Mutating a minibinder against an LRRCT domain-containing protein

The target was an LRRCT domain-containing protein from Araneoidea, possibly just one domain of it.

Target sequence: MPLLQTVGLRENQIVTIPATAFDENFSKLKYLMLEGNPLMCDCRLYWLLKNKPERLTGTCDTPWVYKGLELNDFKTDNLVCPLP

Starting binder sequence: MSNEVRIDITLDPDGRSGRVLIFYGRRVFPATLERDPESDEFRVADFRIEKGGGEPLDEEDEKEVKSLLRLAKRLLPVIVEALR

The predicted pose of the binder on its target:
């Protein structure tokens, strides 16, 4: 039944995406296109960066240490996600 | 040819309306969603299944296109949060 494999969100000024955005549909998503968004690559994106779709496009804009890093190349081992 | 089930979403810079393109088979179904100022939820402002062109969709395909529109509607709040 689920036919959706591609979501294009290019050029949308997206900073982050909560895990709840893609609940039921993420298990089938093969392509997520995030080019042209000022993405913040921190713990709020851990759910996506840990479990990437087959093709994840886009680059980190912040924090400064990761600026320009391709999402598909991001290694979550370097994220230290503090508890509240 | 590849990835014929796709959603593209572009939010207007003011965050009040979004344009959605639903790719299904070889057809493209445009929709406009607008933010309700009272609830902050997006509602379908313009969508007509016949604007996809071609032969009328059967019941199953129409259900799938409408399901894709609902998914796009769920993603718009994510984009709006990113504008803050």
């Amino acid at each position: 039944m689920p036919l959706l494999q591609t979501v294009g969100l290019r050029e949308n000024q997206i900073v982050t995406i909560p895990a709840t955005a893609f609940d039921e549909n993420f298990s089938k998503l093969k392509y997520l296109m995030l080019e042209g968004n000022p993405l913040m690559c921190d713990c709020r994106l851990y759910w996506l960066l840990k479990n990437k779709p087959e093709r994840l496009t886009g680059t980190c804009d912040t924090p400064w240490v990761y600026k320009g890093l391709e999402l598909n190349d991001f290694k979550t081992d370097n994220l230290v996600c503090p508890l509240p | 040819m590849s990835n014929e089930v796709r959603i593209d979403i572009t939010l207007d810079p003011d965050g009040r309306s979004g344009r959605v393109l639903i790719f299904y088979g070889r057809r493209v179904f445009p929709a406009t969603l607008e933010r309700d100022p009272e609830s902050d939820e997006f509602r379908v402002a313009d969508f007509r299944i016949e604007k996809g062109g071609g032969e009328p969709l059967d019941e199953e395909d129409e259900k799938e296109v409408k399901s894709l529109l609902r998914l796009a509607k769920r993603l718009l709040p994510v984009i709006v949060e990113a504008l803050r």

Every structure here was computed, and every binding outcome is a prediction drawn from a modeled interface, not a measurement.

The first candidate carried the binder mutations E64F, L75Y, V78P and I79L. Their predicted effect on binding was neutral. On the binder's helix, position 75 traded target F22 for N25 and F26, while position 79 moved from target L9, N12 and I14 to A21 and F22. Proline, which tends to disrupt helices, lost the contacts at 78, but binder L83 picked up target L9 and I14. Gains and losses may have cancelled, and the starting design remained the parent.

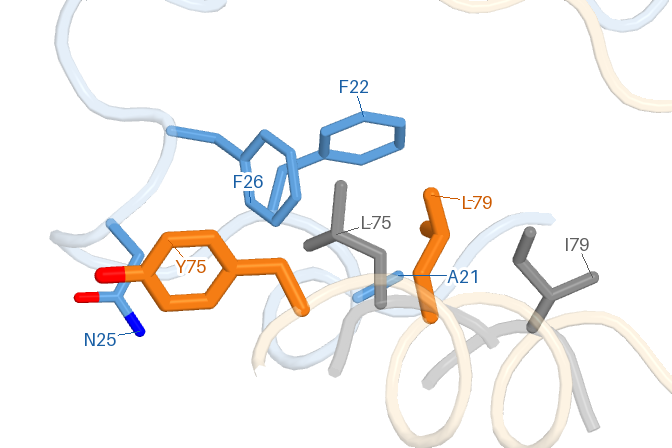
L75Y and I79L near target A21, F22, N25 and F26, with the old binder overlaid on the new pose (old side chains gray, new ones orange, target residues blue). In every panel, a dashed line is a polar contact in that particular model; the text follows the consensus of the predictions, so the two can differ.

Against the target, D8N, E64K and L68R made for a far worse predicted binder. The original residues had only grazed target G8, M1 and L4, respectively, and the candidate had no reliable bound structure. Positive charges may have been unwelcome beside the target's nonpolar M1 and L4. The parent was kept.

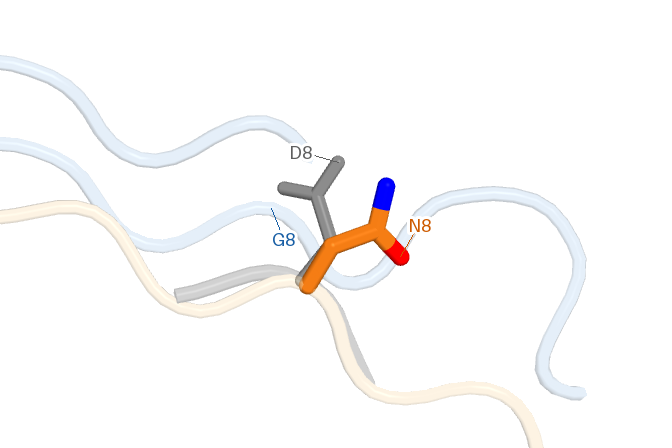
D8N beside target G8, with the candidate overlaid on the parent's pose.

Predicted affinity after R6E, I9F, R74Y and L75H was about unchanged. Binder E6 replaced a like-charge pairing with a salt bridge to target R10, and binder F9 added target V7 while keeping its backbone hydrogen bonds. However, binder position 74 lost its salt bridge to target D23, and 75 left target F22 for L4. The whole pose shifted as well, blurring individual contributions. The parent stayed.

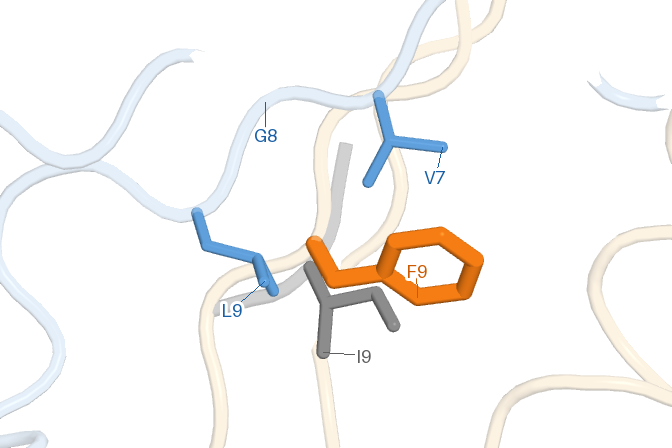
I9F with target V7, G8 and L9.

The modeled effect of E4V and V5A on binding was favorable. On the binder's first strand, V4 rested against target Q5, where glutamate had made no lasting contact. Binder A5 still touched target L4 and now formed backbone hydrogen bonds with target L3 and Q5. A smaller side chain may have let the backbones approach, and valine suits a strand, but neither mutation was tested alone. This candidate became the parent.

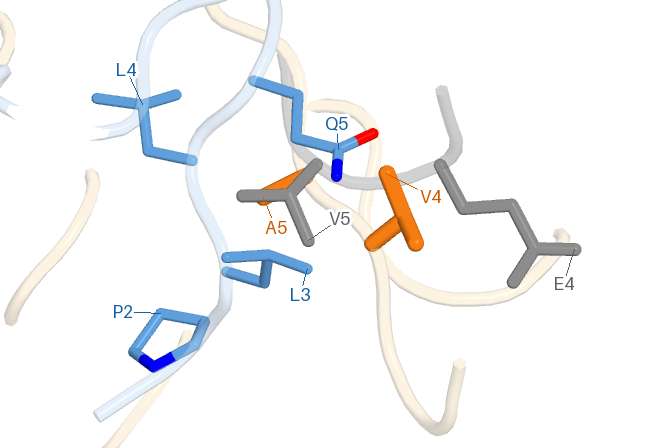
V5A and E4V with target P2, L3, L4 and Q5.

L75F and A82L made for a worse binder in the prediction. Binder F75 touched the same target residues as the leucine had, V7, F22 and F26, while binder L82 extended beyond target I14 to T16, I17 and P18. These contacts did not explain the decline, a reminder that touching more residues need not mean fitting better. The candidate was dropped.

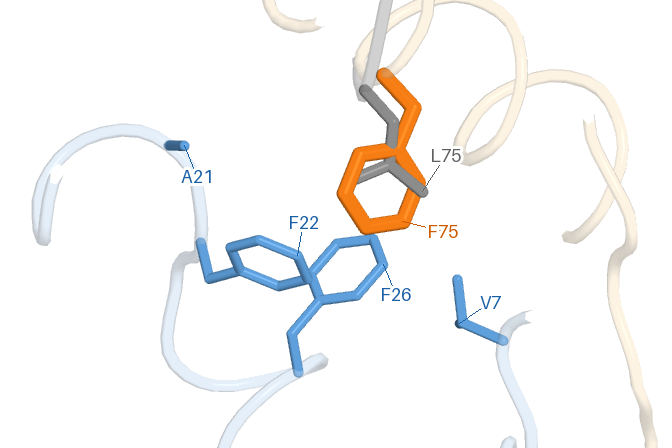
L75F with target V7, A21, F22 and F26.

Computed affinity after I9K and I79V was sharply reduced, and no dependable pose emerged. In the parent, both isoleucines lay against target L9, one from the strand and one from the helix. Putting a charge into that nonpolar cluster while shortening its neighbor plausibly spoiled it. Neither mutation was kept.

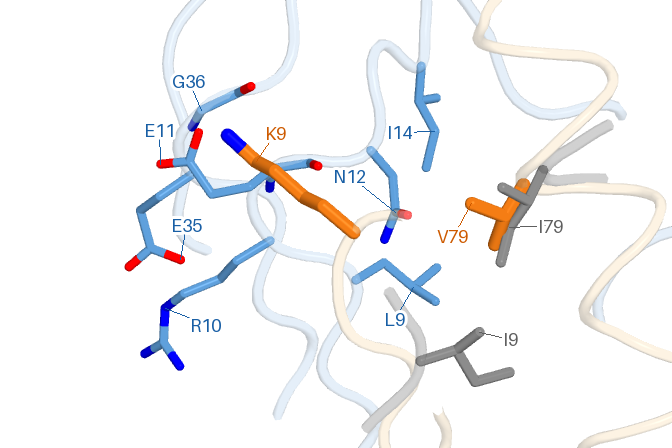
I9K and I79V overlaid on the parent's pose, with target L9, R10, E11, N12, I14, E35 and G36.

The predicted effect of A5M, I7E, I9K and Y24K was strongly detrimental, leaving the binder's placement uncertain. Binder A5 and I7 had contacted target L4, binder I9 target L9, and binder Y24, on the second strand, target P2. Burying charges against such nonpolar partners is costly, and extra bulk at 5 may have hindered backbone pairing. The parent stood.

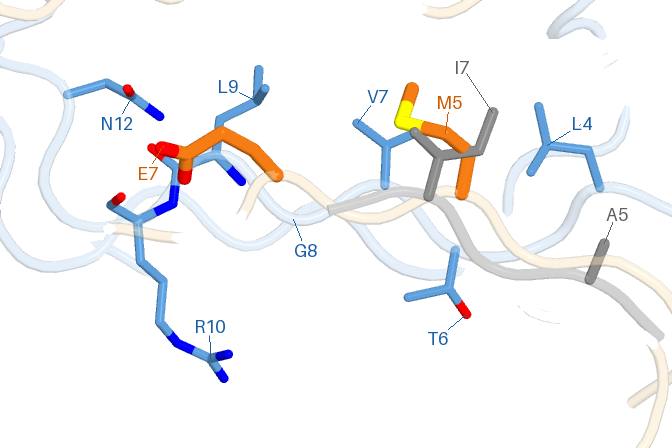
A5M and I7E overlaid on the parent's pose, with target L4, T6, V7, G8, L9, R10 and N12.

Against the target, I7W and D8Q made for a much worse modeled binder, with no trustworthy pose. Binder I7 had touched target L4 and paired with the backbone of target T6 and G8, while binder D8 hydrogen-bonded to that glycine's backbone. Tryptophan may have been too large, or glutamine too long, for this arrangement. Both were discarded.

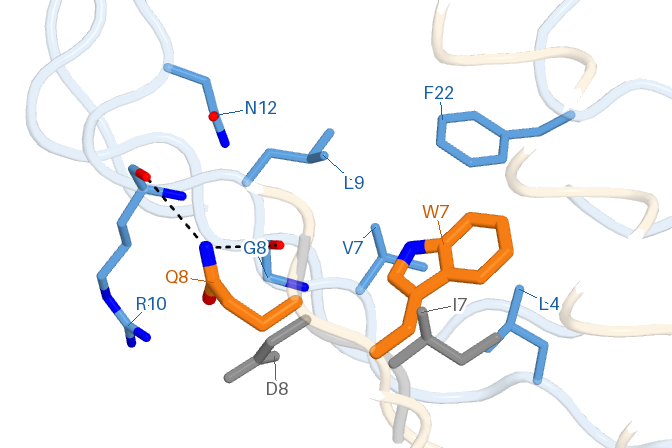
I7W and D8Q with target L4, V7, G8, L9, R10, N12 and F22.

Predicted affinity after R70M, L75F and I79L was improved. Binder F75 kept target F22 and F26 and exchanged V7 for L9 and A21. Binder L79 kept target L9 and swapped the polar N12 for the nonpolar I14. Position 70 made no persistent contact before or after. Since L75F and I79L had each appeared earlier without a gain, their value probably depended on context, perhaps on filling this hydrophobic patch together. All three mutations entered the parent.

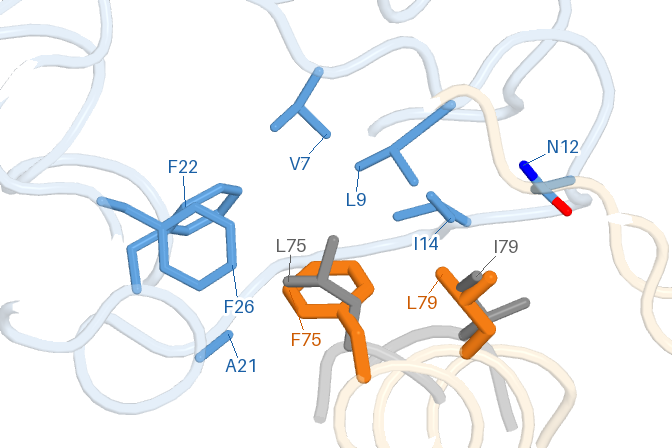
L75F and I79L with target V7, L9, N12, I14, A21, F22 and F26.

The computed effect of S2P, I9M, P13R and E64Y on binding was favorable. Where binder E64 had touched target P2, tyrosine lay against target M1 and L3 and hydrogen-bonded to the latter's backbone. Binder R13, in a loop, made fuller contact with target Q13, and binder M9 preserved the isoleucine's interactions. The gains apparently outweighed the losses, which included binder S2's hydrogen bond to target M1 and binder N3's to target L3. This became the parent.

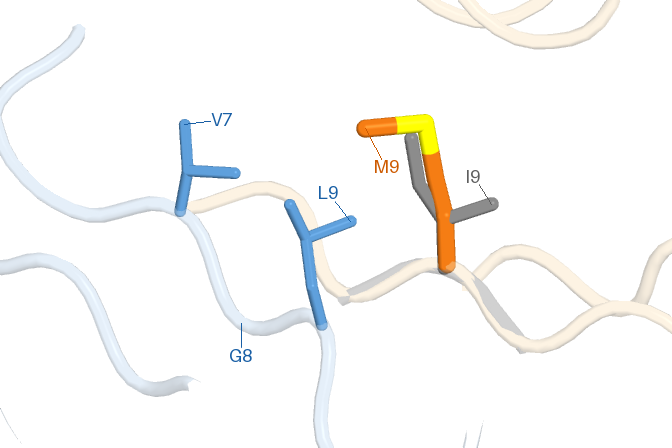
I9M with target V7, G8 and L9.

V4L, R6L, L79H and L83M made for a far worse predicted binder that could not be placed with confidence. In the parent, binder V4 had met target Q5, R6 met target T6 and M33, and L83 met target Q13. Binder L79 had sat against target L9 and I14, so a polar histidine there was a plausible cause, though not an isolated one. The parent was retained.

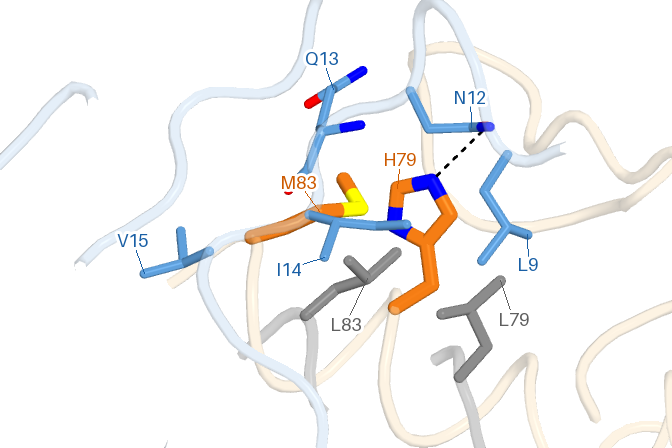
L79H and L83M with target L9, N12, Q13, I14 and V15.

Modeled affinity after R6E and L79Y was greatly reduced. Binder E6 lost target M33 and this time formed no salt bridge with target R10. Binder Y79 kept target I14 but left L9 for N12, and binder A5 and Y64 lost contacts with target L3. Because R6E had been tolerated in another combination, suspicion fell more on tyrosine, perhaps too bulky for the leucine's site. Neither was carried forward.

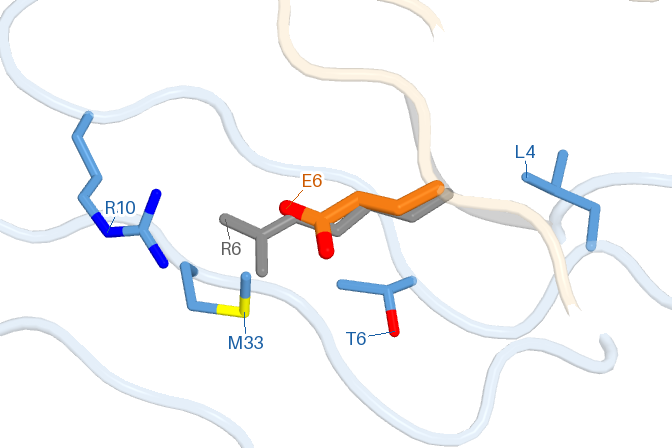
R6E with target L4, T6, R10 and M33.

The predicted effect of P2K, T10F, A82P and L83K was neutral. Binder position 2 still had no lasting contact with the target, and 10 still only brushed it. Position 82 lost a marginal touch on target T16, 83 lost target Q13, and binder A5 and Y64 again gave up contacts with target L3. Those interactions seemed dispensable here. The parent was unchanged.

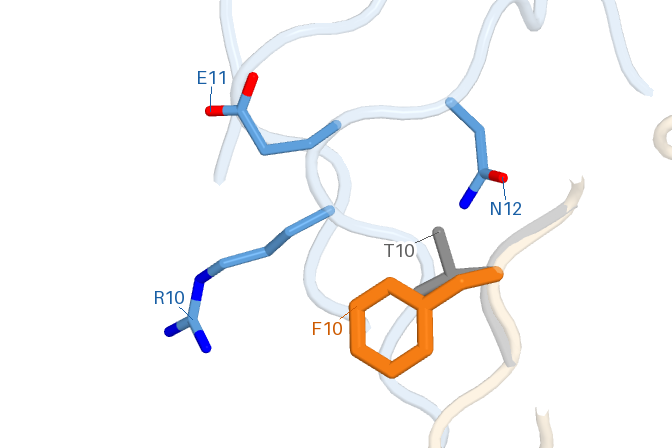
T10F with target R10, E11 and N12.

Against the target, A5Y, D8T, L11N and Y64I made for a far worse predicted binder, with no credible bound structure. In the parent, each of these binder positions had hydrogen-bonded to the target: A5 to L3 and Q5, D8 to G8, L11 to N12, and Y64 to L3. A large ring at 5 may have pushed the paired backbones apart, though any of the other mutations could have contributed. The parent was kept.

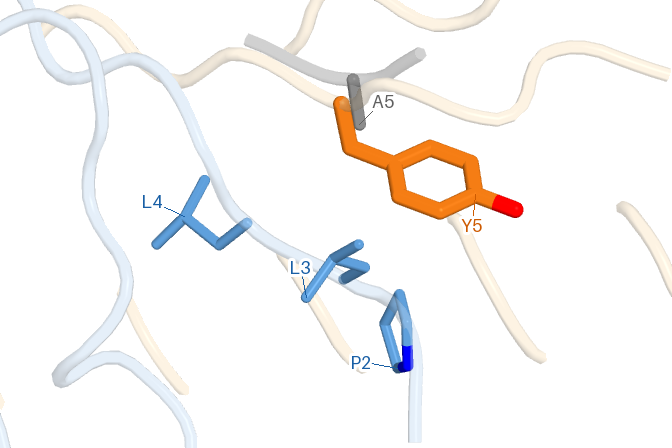
A5Y with target P2, L3 and L4.

Computed affinity after Y24L and L71K was reduced. Binder position 24 moved from target L3 to P2, as did binder Y64, while K71 on the binder's helix kept target F26 but lost N25. A charge beside that aromatic ring may have been unfavorable, although removing the binder's ring at 24 could also have mattered. The candidate was set aside.

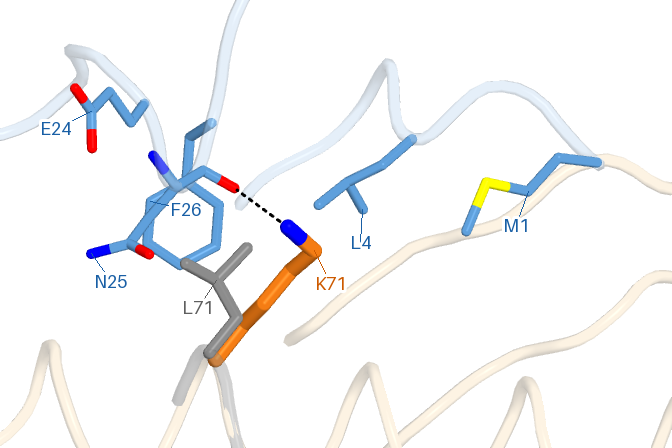
L71K with target M1, L4, E24, N25 and F26.

The modeled effect of N3D, D8E, L71E and F75L on binding was detrimental. Binder position 3 still only grazed target L3, and binder E8 exchanged the hydrogen bond to target G8 for a salt bridge with R10. Binder E71 gained target M1 and a hydrogen bond to N25, but brought its negative charge close to target D23. The smaller binder L75 lost target L9 and F26, and binder A5 and R6 lost target L4 and M33, respectively. The new polar interactions apparently did not repay the repulsion and lost packing, and the parent stayed.

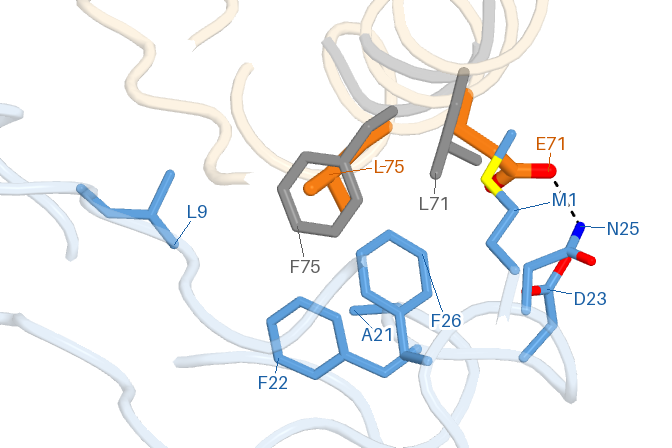
L71E and F75L with target M1, L9, A21, F22, D23, N25 and F26.

Against the target, F75Y and A82N made for a better predicted binder. Binder Y75 kept only target F22 of the phenylalanine's partners. At the end of the helix, however, binder N82 settled against target T16 and formed a backbone hydrogen bond with V15, while binder R84 paired with the backbone of target Q13. Binder V78 also gained target P18, although L71 lost target F26 and L79 lost target I14. The added backbone pairing may have outweighed the thinner packing, but neither mutation could be credited alone. Both were kept.

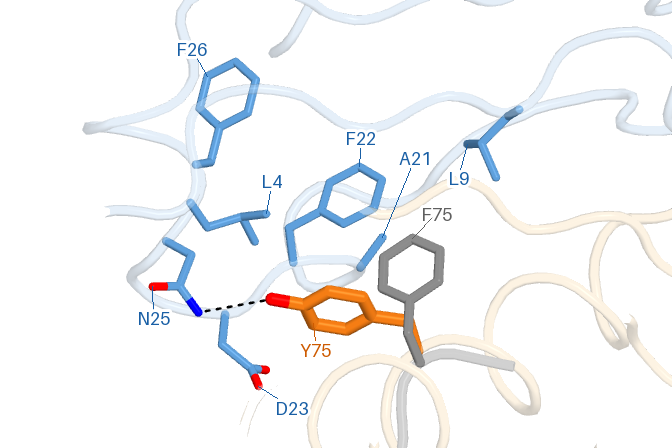
F75Y with target L4, L9, A21, F22, D23, N25 and F26.

That candidate was the best overall, with a confidently modeled interface and far better predicted binding than the starting design. Relative to the start, it carried S2P, E4V, V5A, I9M, P13R, E64Y, R70M, L75Y, I79L and A82N.

Final binder sequence: MPNVARIDMTLDRDGRSGRVLIFYGRRVFPATLERDPESDEFRVADFRIEKGGGEPLDEEDEKYVKSLLMLAKRYLPVLVENLR

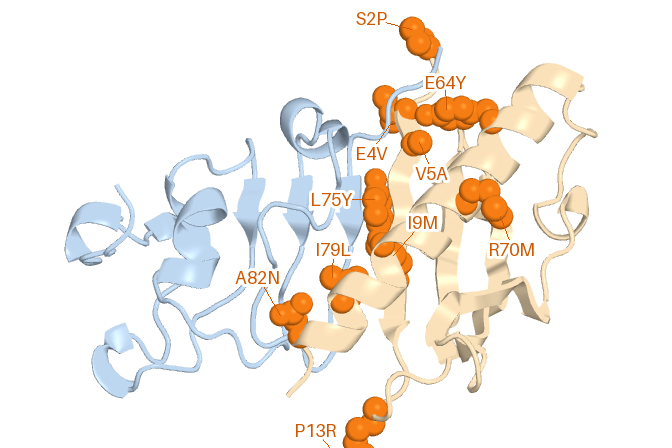
The whole final complex, with the target pale blue, the binder pale orange and the side chains that differ from the start as orange spheres.

The predictions favored a binder whose first strand paired backbone to backbone with the target from L3 to G8. Along that strand, they favored valine at 4, a small alanine at 5, isoleucine at 7 against target L4, aspartate at 8 beside target G8, and a nonpolar residue such as methionine at 9 against target L9. On the binder's helix, they favored tyrosine at 64 by the target's first residues, leucine at 71, and an aromatic ring at 75 against target F22 together with leucine at 79 against target L9. Binder R74's salt bridge to target D23, V78 against target P18 and A21, and backbone hydrogen bonds from binder N82 and R84 to target V15 and Q13 rounded out the interface.

The predictions disfavored candidates with charges at binder positions 7, 9, 68 or 71, large side chains at 5, tryptophan at 7, or valine, histidine or tyrosine at 79. Because every candidate combined mutations, these preferences were inferences about groups of changes. Taken together, the predictions favored close backbone pairing supported by well-fitting nonpolar side chains, with charge kept away from the target's hydrophobic surface.